Nanobody design against a Collembola syntaxin 6/10/61 N-terminal domain-containing protein

Target sequence: MSLDDPFIVVKDEVCKALGRTRELFQHWSENCQGSNEVSEWVASQLRNGLRSLEWDLDDLEATLAIAKRQGLRDNKEISSRLNFIIKTRQEIQISIILWRNWEIKR

Starting nanobody, numbered sequentially along the chain like the target: QVQLQESGGGLVQAGGSLRLSCAASAALSSIKTMGWYRQAPGKERAAAAAAYGDVPLGAADSVKGRFTISRDNAKNTVYLQMNSLKPEDTAVYYCAARLWGFDAEEYWGQGTQVTVSS

Co-folded model of the target and the binder:
């Protein structure tokens, strides 16, 4: 019925994926920063999760651009939705930098 | 690993309609996003329409109201219905997909030519 709001659908999946990525990042940062097969696998899963999140956030921005053009949401709602996207990108940026530094050293 | 195959392109008069098909080698339930992209001569590839799961994300302004994305899960096929076609819609049309889970790959079809004559 009210499944016409793609922002909500994508955001729900972003939140789920973010939770899984946070757990993986914690395990990686605490347990698997060495250079062995288990560390390589965990790092690979983390890279894939972060890249998947970046794509989902791009999709989320696309839904917002379309909603803005179509006049579907007032300016306060648009700003609130954009703030969620910005904060989420900021959160994962630290993880991305740390993963890239690990990849270089290995 | 997913293979995508577009079909349904061709030559059509302005004002006409075409339906493009994108057959996937995997169940559509495994596909997180499916999009249609197009590349006109001398231009960069641009998004035309996309869906996230079963939910259409929308279509580009240049095709707003004329293009509709849909799917048939039983046939593992995604469609792009193109109505009121204009000569500027002439392009190679591609489908692309990303899978659920932590798959870091984007899968692309080979493209299908759409030519709209005046």
């Amino acid at each position: 019925m009210s499944l016409d709001d793609p922002f909500i659908v994508v955001k729900d999946e972003v939140c789920k994926a973010l939770g899984r990525t946070r757990e993986l990042f914690q395990h990686w940062s605490e347990n698997c920063q060495g250079s062995n097969e288990v560390s390589e696998w965990v790092a690979s899963q983390l890279r894939n999760g972060l890249r998947s999140l970046e794509w989902d956030l791009d999709d989320l921005e696309a839904t917002l651009a379309i909603a803005k053009r179509q006049g579907l949401r007032d300016n306060k709602e648009i700003s609130s939705r954009l703030n969620f996207i910005i904060k989420t990108r900021q959160e994962i940026q630290i993880s991305i930098i740390l993963w890239r530094n690990w990849e270089i050293k290995r | 690993q997913v293979q995508l195959q577009e079909s349904g392109g061709g030559l059509v008069q302005a004002g006409g309609s075409l339906r493009l098909s994108c057959a996937a080698s995997a169940a559509l339930s495994s596909i997180k996003t499916m999009g249609w992209y197009r590349q006109a001569p001398g231009k960069e590839r641009a998004a035309a329409a996309a869906a996230y799961g079963d939910v259409p994300l929308g279509a580009a302004d240049s095709v707003k109201g004329r293009f509709t994305i849909s799917r048939d899960n039983a046939k593992n096929t995604v469609y792009l219905q193109m109505n009121s076609l204009k000569p500027e819609d002439t392009a190679v049309y591609y489908c692309a997909a990303r899978l659920w889970g932590f798959d870091a790959e984007e899968y692309w079809g080979q493209g299908t030519q759409v030519t709209v004559s005046s």

All structures and binding effects here are computed predictions, believable perhaps, but not measured.

1. In the starting design, CDR3's R98 lies against target W55 and forms a salt bridge with target D59, while CDR2's A59 grazes target I66 and R69. What does A59→S/R98→E do? Predicted binding is much weaker, and the mutant has no reliable pose. Glutamate would face an acid that arginine had paired with, so repulsion is a likely cause, though the serine may share the blame.

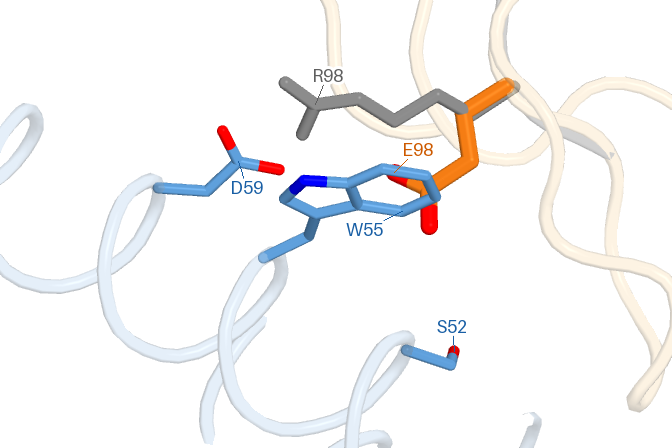
R98→E, overlaid on the earlier design's pose, is shown near target S52, W55 and D59, with the old side chain gray, the new one orange and target residues blue. Dashes in these pictures mark polar contacts in a single prediction; some don't hold up in repeat predictions, and the text doesn't count them.

2. CDR2's G58 only brushes target I66, and CDR3's D103 only brushes target W55. How does G58→M/D103→N fare? Predicted affinity rises, and this mutant becomes the current lead. M58 packs against I66, and N103 lightly touches target N48, S52 and W55. Binder Y52 picks up target V9, while binder F102 loses its backbone hydrogen bond to N48. Either the added hydrophobic contact or the removal of a negative charge could explain the gain.

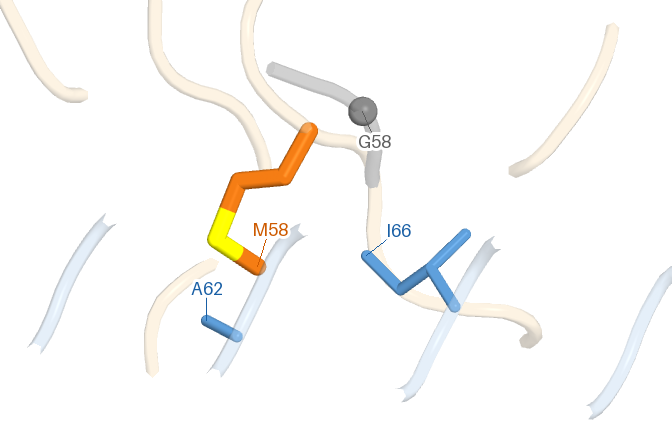
G58→M is shown with target A62 and I66.

3. E106 in CDR3 rests against target W55. What follows from E106→D, which keeps the charge? The predicted effect is strongly negative, and no dependable pose emerges. Aspartate is one methylene shorter, so it may fail to reach the tryptophan ring, or may hold the loop differently. Charge alone evidently does not define this position.

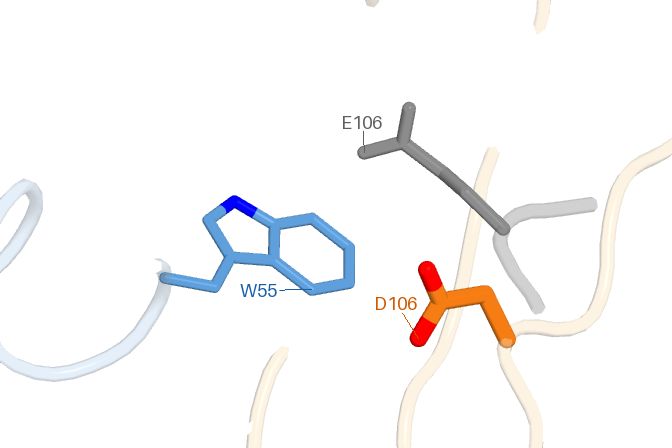
E106→D is shown beside target W55.

4. The current lead's M58 sits on target I66, and its A104, in CDR3, fits against target N48 and R51. What is the effect of M58→W/A104→K? Predicted affinity falls sharply, leaving the binder's placement uncertain. Both swaps add bulk, and lysine would bring a positive charge close to R51. Crowding and repulsion are both plausible, but this pair cannot separate them.

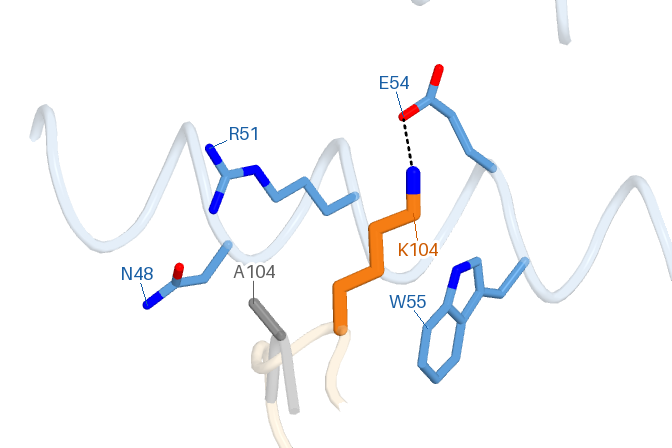
A104→K is shown among target N48, R51, E54 and W55.

5. In CDR2, P56 skims target P6 and L57 leans on target D59. How does P56→T/L57→Y compare with the current lead? Predicted binding is weaker, with no convincing pose. Losing proline may loosen the loop, and a tyrosine ring may fit poorly in the space leucine occupies.

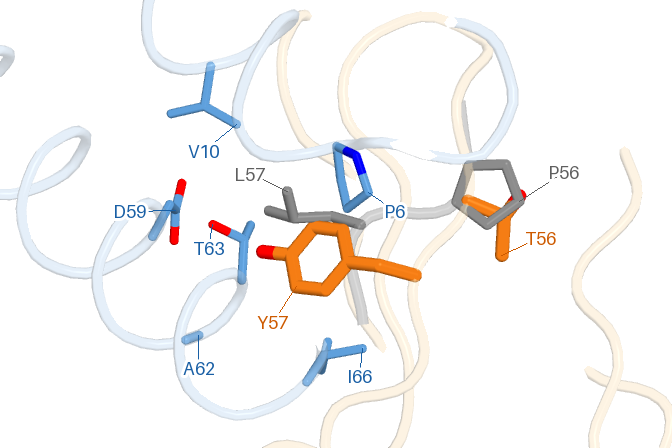
P56→T and L57→Y are shown with target P6, V10, D59, A62, T63 and I66.

6. What happens with L57→T alone, again replacing the leucine that lies against target D59? This swap is predicted to be highly damaging, and the complex has no trustworthy pose. Threonine is shorter, more polar and branched close to the backbone, so it probably cannot cover the same surface. Together with mutant 5, this suggests that leucine's particular shape matters.

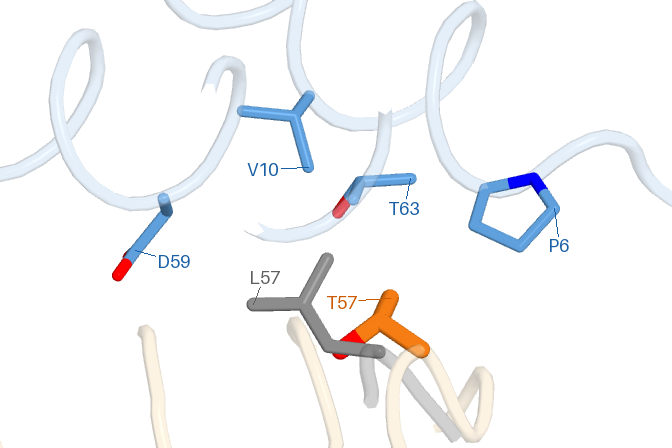
L57→T is shown near target P6, V10, D59 and T63.

7. CDR1's K32 hydrogen-bonds to target S52 and makes a salt bridge with target D56. CDR3's F102 nestles against target A17, R20, L24 and G49. What comes of K32→N/F102→Y? Predicted affinity drops steeply, and no clear binding arrangement is found. Asparagine lacks lysine's charge and reach, while tyrosine would push a hydroxyl into a partly hydrophobic patch. Either could be responsible.

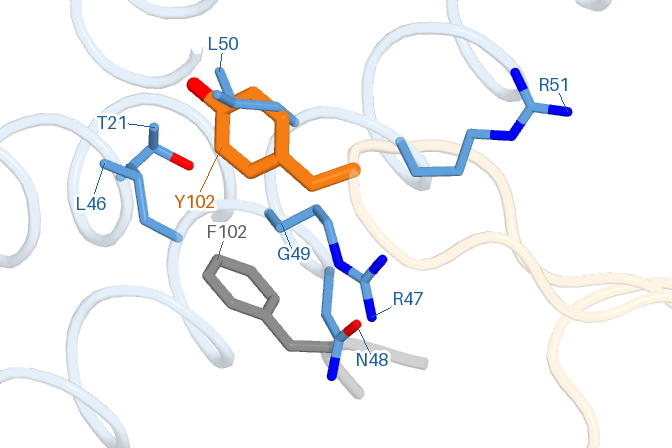
F102→Y, overlaid on the earlier design's pose, is shown with target T21, L46, R47, N48, G49, L50 and R51.

8. CDR2's Y52 lies across target V9, V10 and E13. What does Y52→R change? Predicted binding is much stronger, making this the current lead. R52 forms salt bridges with target E13, D56 and D59 and packs against V10 and D59. A long, positive side chain appears well matched to this cluster of acids. Nearby, binder T33 gains a hydrogen bond to D59, and binder F102 reaches target Q45. The gain comes despite binder R98 losing its salt bridge to D59, and binder M58 and K64 coming away from target I66 and Q70, respectively.

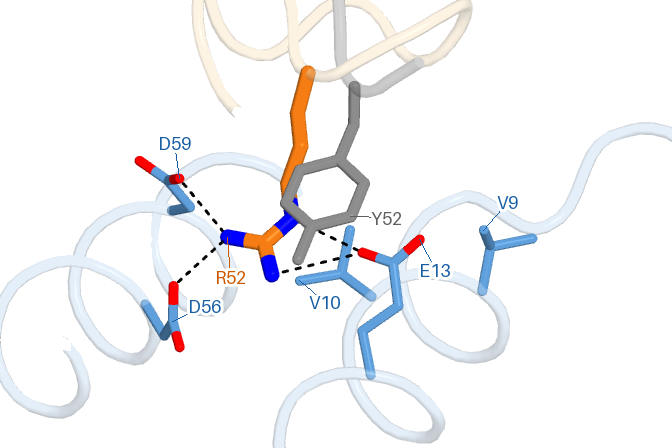
Y52→R is shown with target V9, V10, E13, D56 and D59.

9. In CDR3, A104 contacts target N48 and R51, and E105 just reaches target W55. Where does A104→G/E105→K leave the design? The predicted effect is very negative, with no settled pose. Glycine removes the methyl group and makes the backbone more flexible, while lysine reverses a charge on the part of the loop near R51. Their separate costs are unknown.

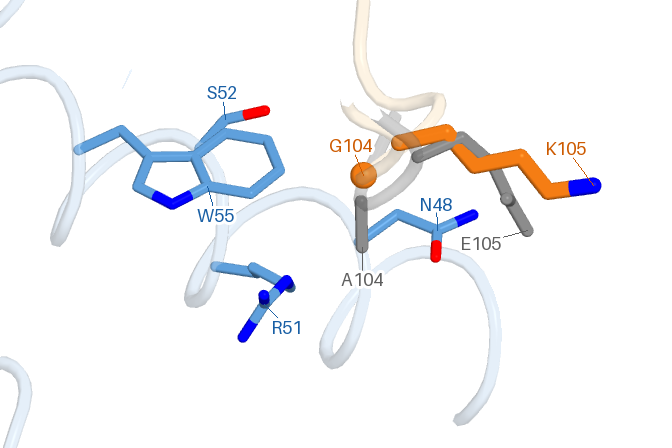
A104→G and E105→K are shown near target N48, R51, S52 and W55.

10. Binder V55, in CDR2, rests on target P6, and binder E105 has only a glancing contact with target W55. How does V55→F/E105→I perform? Predicted affinity falls. F55 touches target V9 as well as P6, and I105 still only grazes W55. These contacts do not explain the decline, but they show that touching more of the target need not improve a design.

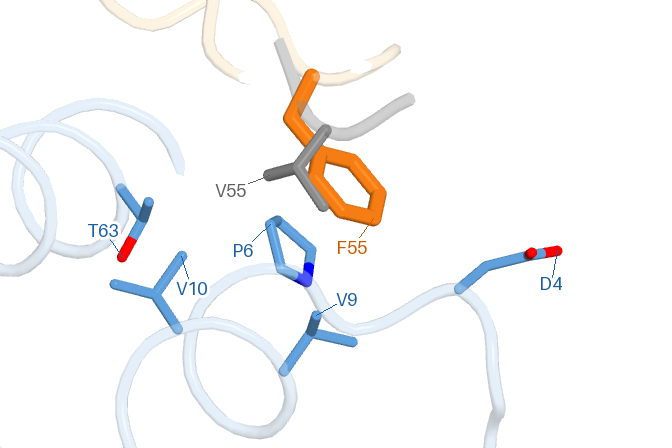
V55→F is shown with target D4, P6, V9, V10 and T63.

11. Binder K32 bonds with target S52 and D56, while binder N103 lightly touches target S52 and W55. What is predicted for K32→Q/N103→H? Binding is predicted to be far weaker, and the pose is unresolved. Glutamine can donate hydrogen bonds but cannot form a salt bridge. As in mutant 7, a neutral residue at position 32 accompanies a large loss, which points to the charge, although a second swap clouds both cases.

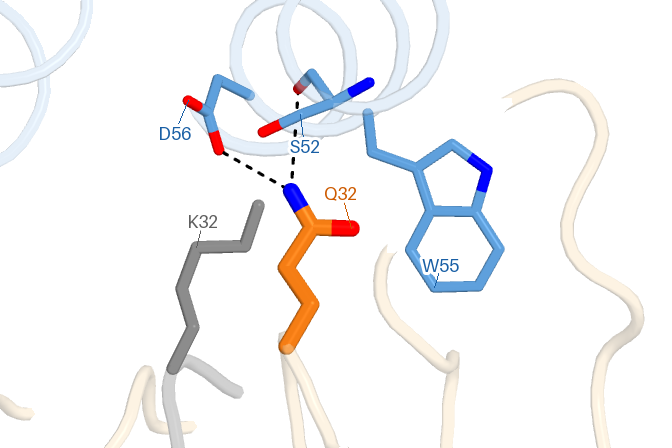
K32→Q is shown beside target S52, W55 and D56.

12. CDR1's L28 has no consistent contact with the target, and CDR3's W100 lies against target E13. What results from L28→I/W100→Y? The pair is predicted to be advantageous and is carried forward as the current lead. Y100 keeps the packing on E13 and adds a hydrogen bond to it, and binder V55 now also meets target V10. I28 still makes no lasting contact. The tyrosine hydroxyl is the more obvious explanation, though an indirect effect of isoleucine cannot be excluded.

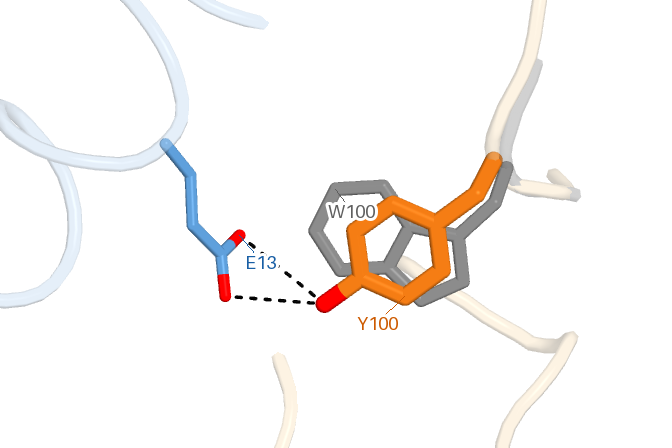
W100→Y is shown next to target E13.

13. CDR1's T33 hydrogen-bonds to target D59, and binder F102 spreads over target R20, L24, Q45 and G49. What does T33→S/F102→M do? Predicted affinity falls a long way. S33 has no stable contact, and M102 keeps only G49 from that patch, while making a backbone hydrogen bond to target N48. Binder K32 also stops packing on target D56, and binder V55 leaves target V10. A thin, flexible methionine probably cannot fill in for a broad ring.

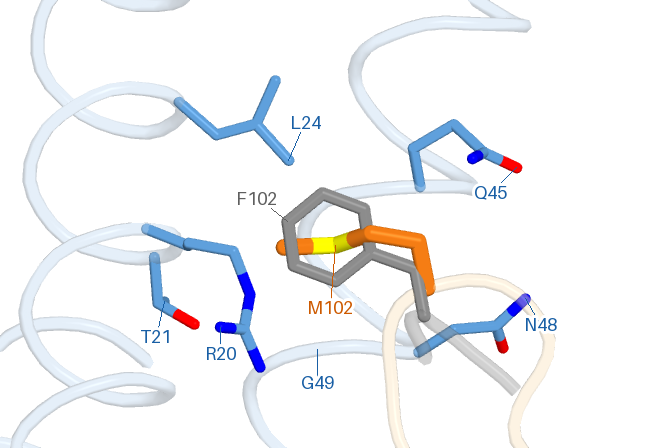
F102→M is shown among target R20, T21, L24, Q45, N48 and G49.

14. How does T33→S behave by itself, at the threonine that hydrogen-bonds to target D59? The predicted effect is negative. S33 merely brushes D59, and binder V55 again loses target V10. Serine retains a hydroxyl, so threonine's methyl group may be what holds that hydroxyl in position. The loss is smaller than in mutant 13, implying that F102→M did additional harm there.

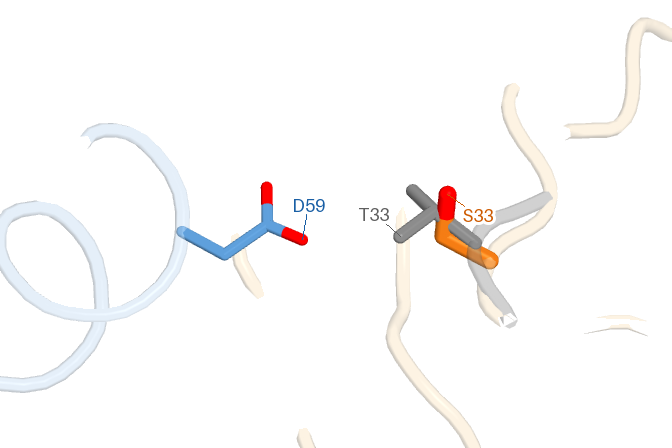
T33→S is shown beside target D59.

15. In CDR3, G101 skims target S52, and A104 sits against target N48 and R51. What is the outcome of G101→R/A104→G? This combination is predicted to be severely damaging, and it yields no credible pose. Arginine may not fit where glycine passes close to the target helix, and A104→G removes a small packing group. That swap also appeared in mutant 9, but neither mutant isolates it.

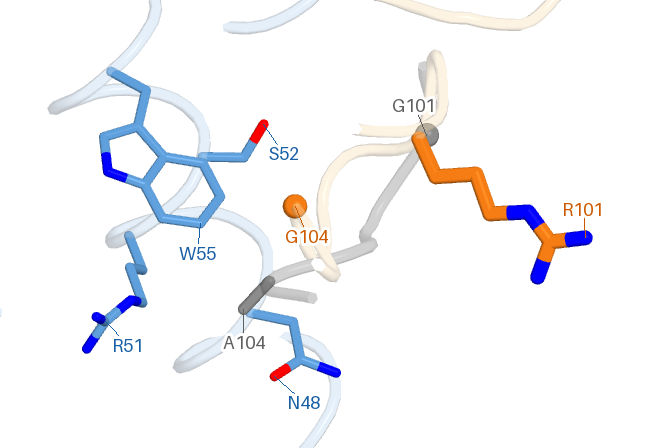
G101→R and A104→G, overlaid on the earlier design's pose, are shown with target N48, R51, S52 and W55.

16. What about T33→I, another swap at the binder's hydrogen bond to target D59? Predicted binding weakens greatly, and the binder cannot be placed with confidence. Isoleucine keeps threonine's branching but puts a larger, nonpolar group beside the carboxylate. Taken with the serine result, this suggests that the site needs both the hydroxyl and the compact, branched shape.

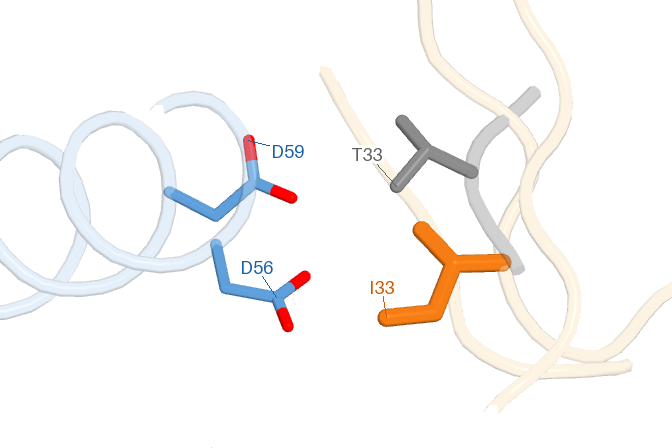
T33→I is shown near target D56 and D59.

17. Binder T33 bonds to target D59, and binder V55 contacts target P6 and V10. How does T33→S/V55→Y turn out? Predicted affinity falls. S33 has no persistent contact, while binder Y55 keeps P6 and trades V10 for target T63 and I66. Binder F102 gains target A17, but binder K32 loses its packing on target D56 and binder Y100 its hydrogen bond to target E13. T33→S is already unfavorable alone, so the most that can be said of the tyrosine is that it does not rescue it.

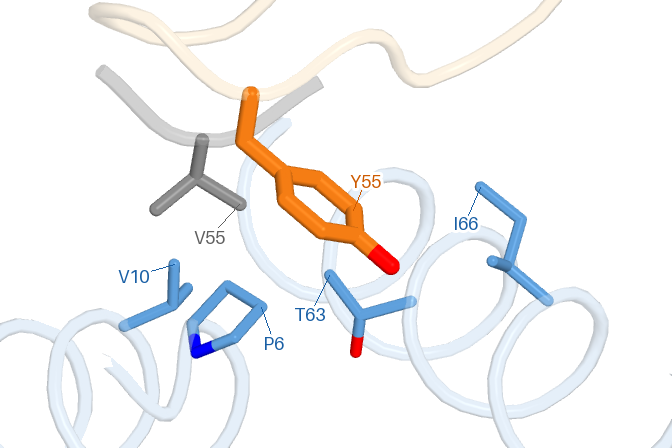
V55→Y is shown with target P6, V10, T63 and I66.

18. Binder R98 lies along target W55, and binder Y100 both packs against and hydrogen-bonds to target E13. What does R98→Y/Y100→M bring? The predicted effect is heavily negative, with no reliable pose. Methionine cannot reproduce the hydroxyl's bond to E13, and tyrosine at position 98 replaces a flexible, positive side chain with a rigid, neutral ring. Both may contribute.

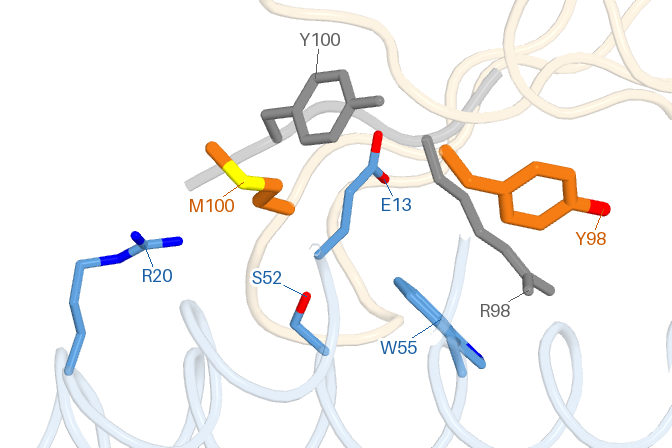
R98→Y and Y100→M, overlaid on the earlier design's pose, are shown with target E13, R20, S52 and W55.

19. What does R98→W do alone, at the arginine resting on target W55? Predicted binding is far weaker, and no firm pose is found. R98 no longer has a salt bridge in the current lead, so losing one cannot be the cause. Its positive charge may still suit the tryptophan ring and nearby acids, or its slender shape may simply fit. The glutamate and tyrosine mutants are consistent with either reading.

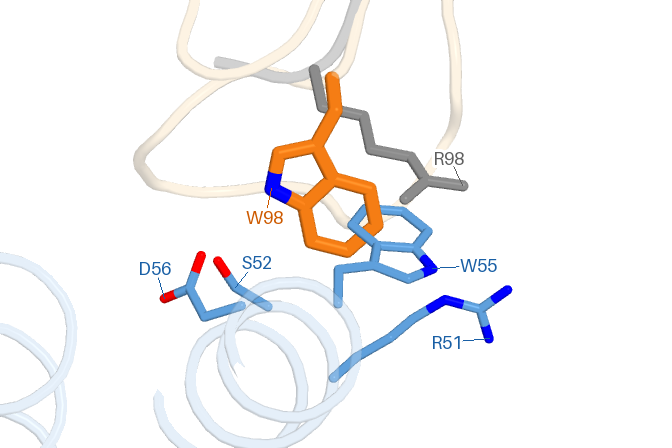
R98→W, overlaid on the earlier design's pose, is shown near target R51, S52, W55 and D56.

The best design overall is mutant 12, which carries L28→I/Y52→R/G58→M/W100→Y/D103→N. Its predicted binding is much stronger than that of the starting nanobody, and its interface is modelled with confidence.

Final sequence: QVQLQESGGGLVQAGGSLRLSCAASAAISSIKTMGWYRQAPGKERAAAAAARGDVPLMAADSVKGRFTISRDNAKNTVYLQMNSLKPEDTAVYYCAARLYGFNAEEYWGQGTQVTVSS

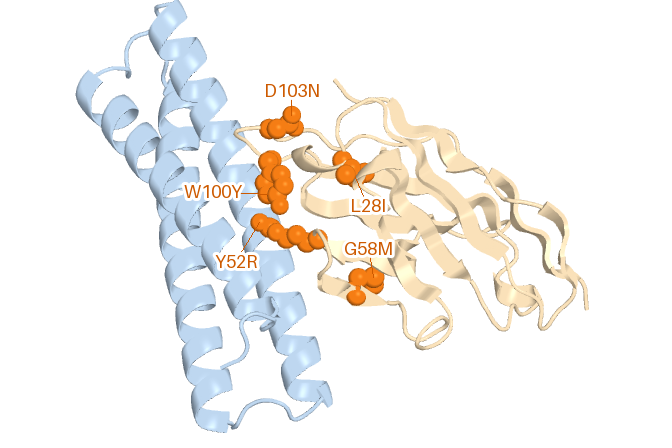
The whole final complex is shown with the target pale blue, the binder pale orange and the side chains that differ from the start as orange spheres.

Above all, the predictions favor positive charges and well-placed hydrogen-bond donors facing the target's acidic E13, D56 and D59. On the binder, that means arginine at 52 to bridge the cluster, lysine at 32 for target D56 and S52, threonine at 33 for D59, and tyrosine at 100 for E13. The evidence is most direct for R52 and T33, where single swaps were made.

Around this polar core, the predictions favor closely fitted packing. Binder F102 covers target R20, L24, Q45 and G49, and the small binder A104 sits against target N48 and R51. Binder R98 lies on target W55, binder L57 on target D59 and A62, and binder V55 on target P6 and V10. Glutamate is preferred to aspartate at binder position 106, at least in the earlier design where they were compared. M58, N103 and I28 arrived in favorable pairs, but none is a main contact in the final model, and binder K64 remains close to the like-charged target R69.

The predictions argue against removing the positive charges at binder positions 32 and 98, shortening L57 or E106, replacing the ring of F102, or giving up either the hydroxyl or the methyl of T33. Mutants with larger aromatic residues at binder positions 55, 57, 58 or 98 all fare worse, although only the one at 98 is tested alone. This target appears to reward complementary charge and exact fit more than added bulk.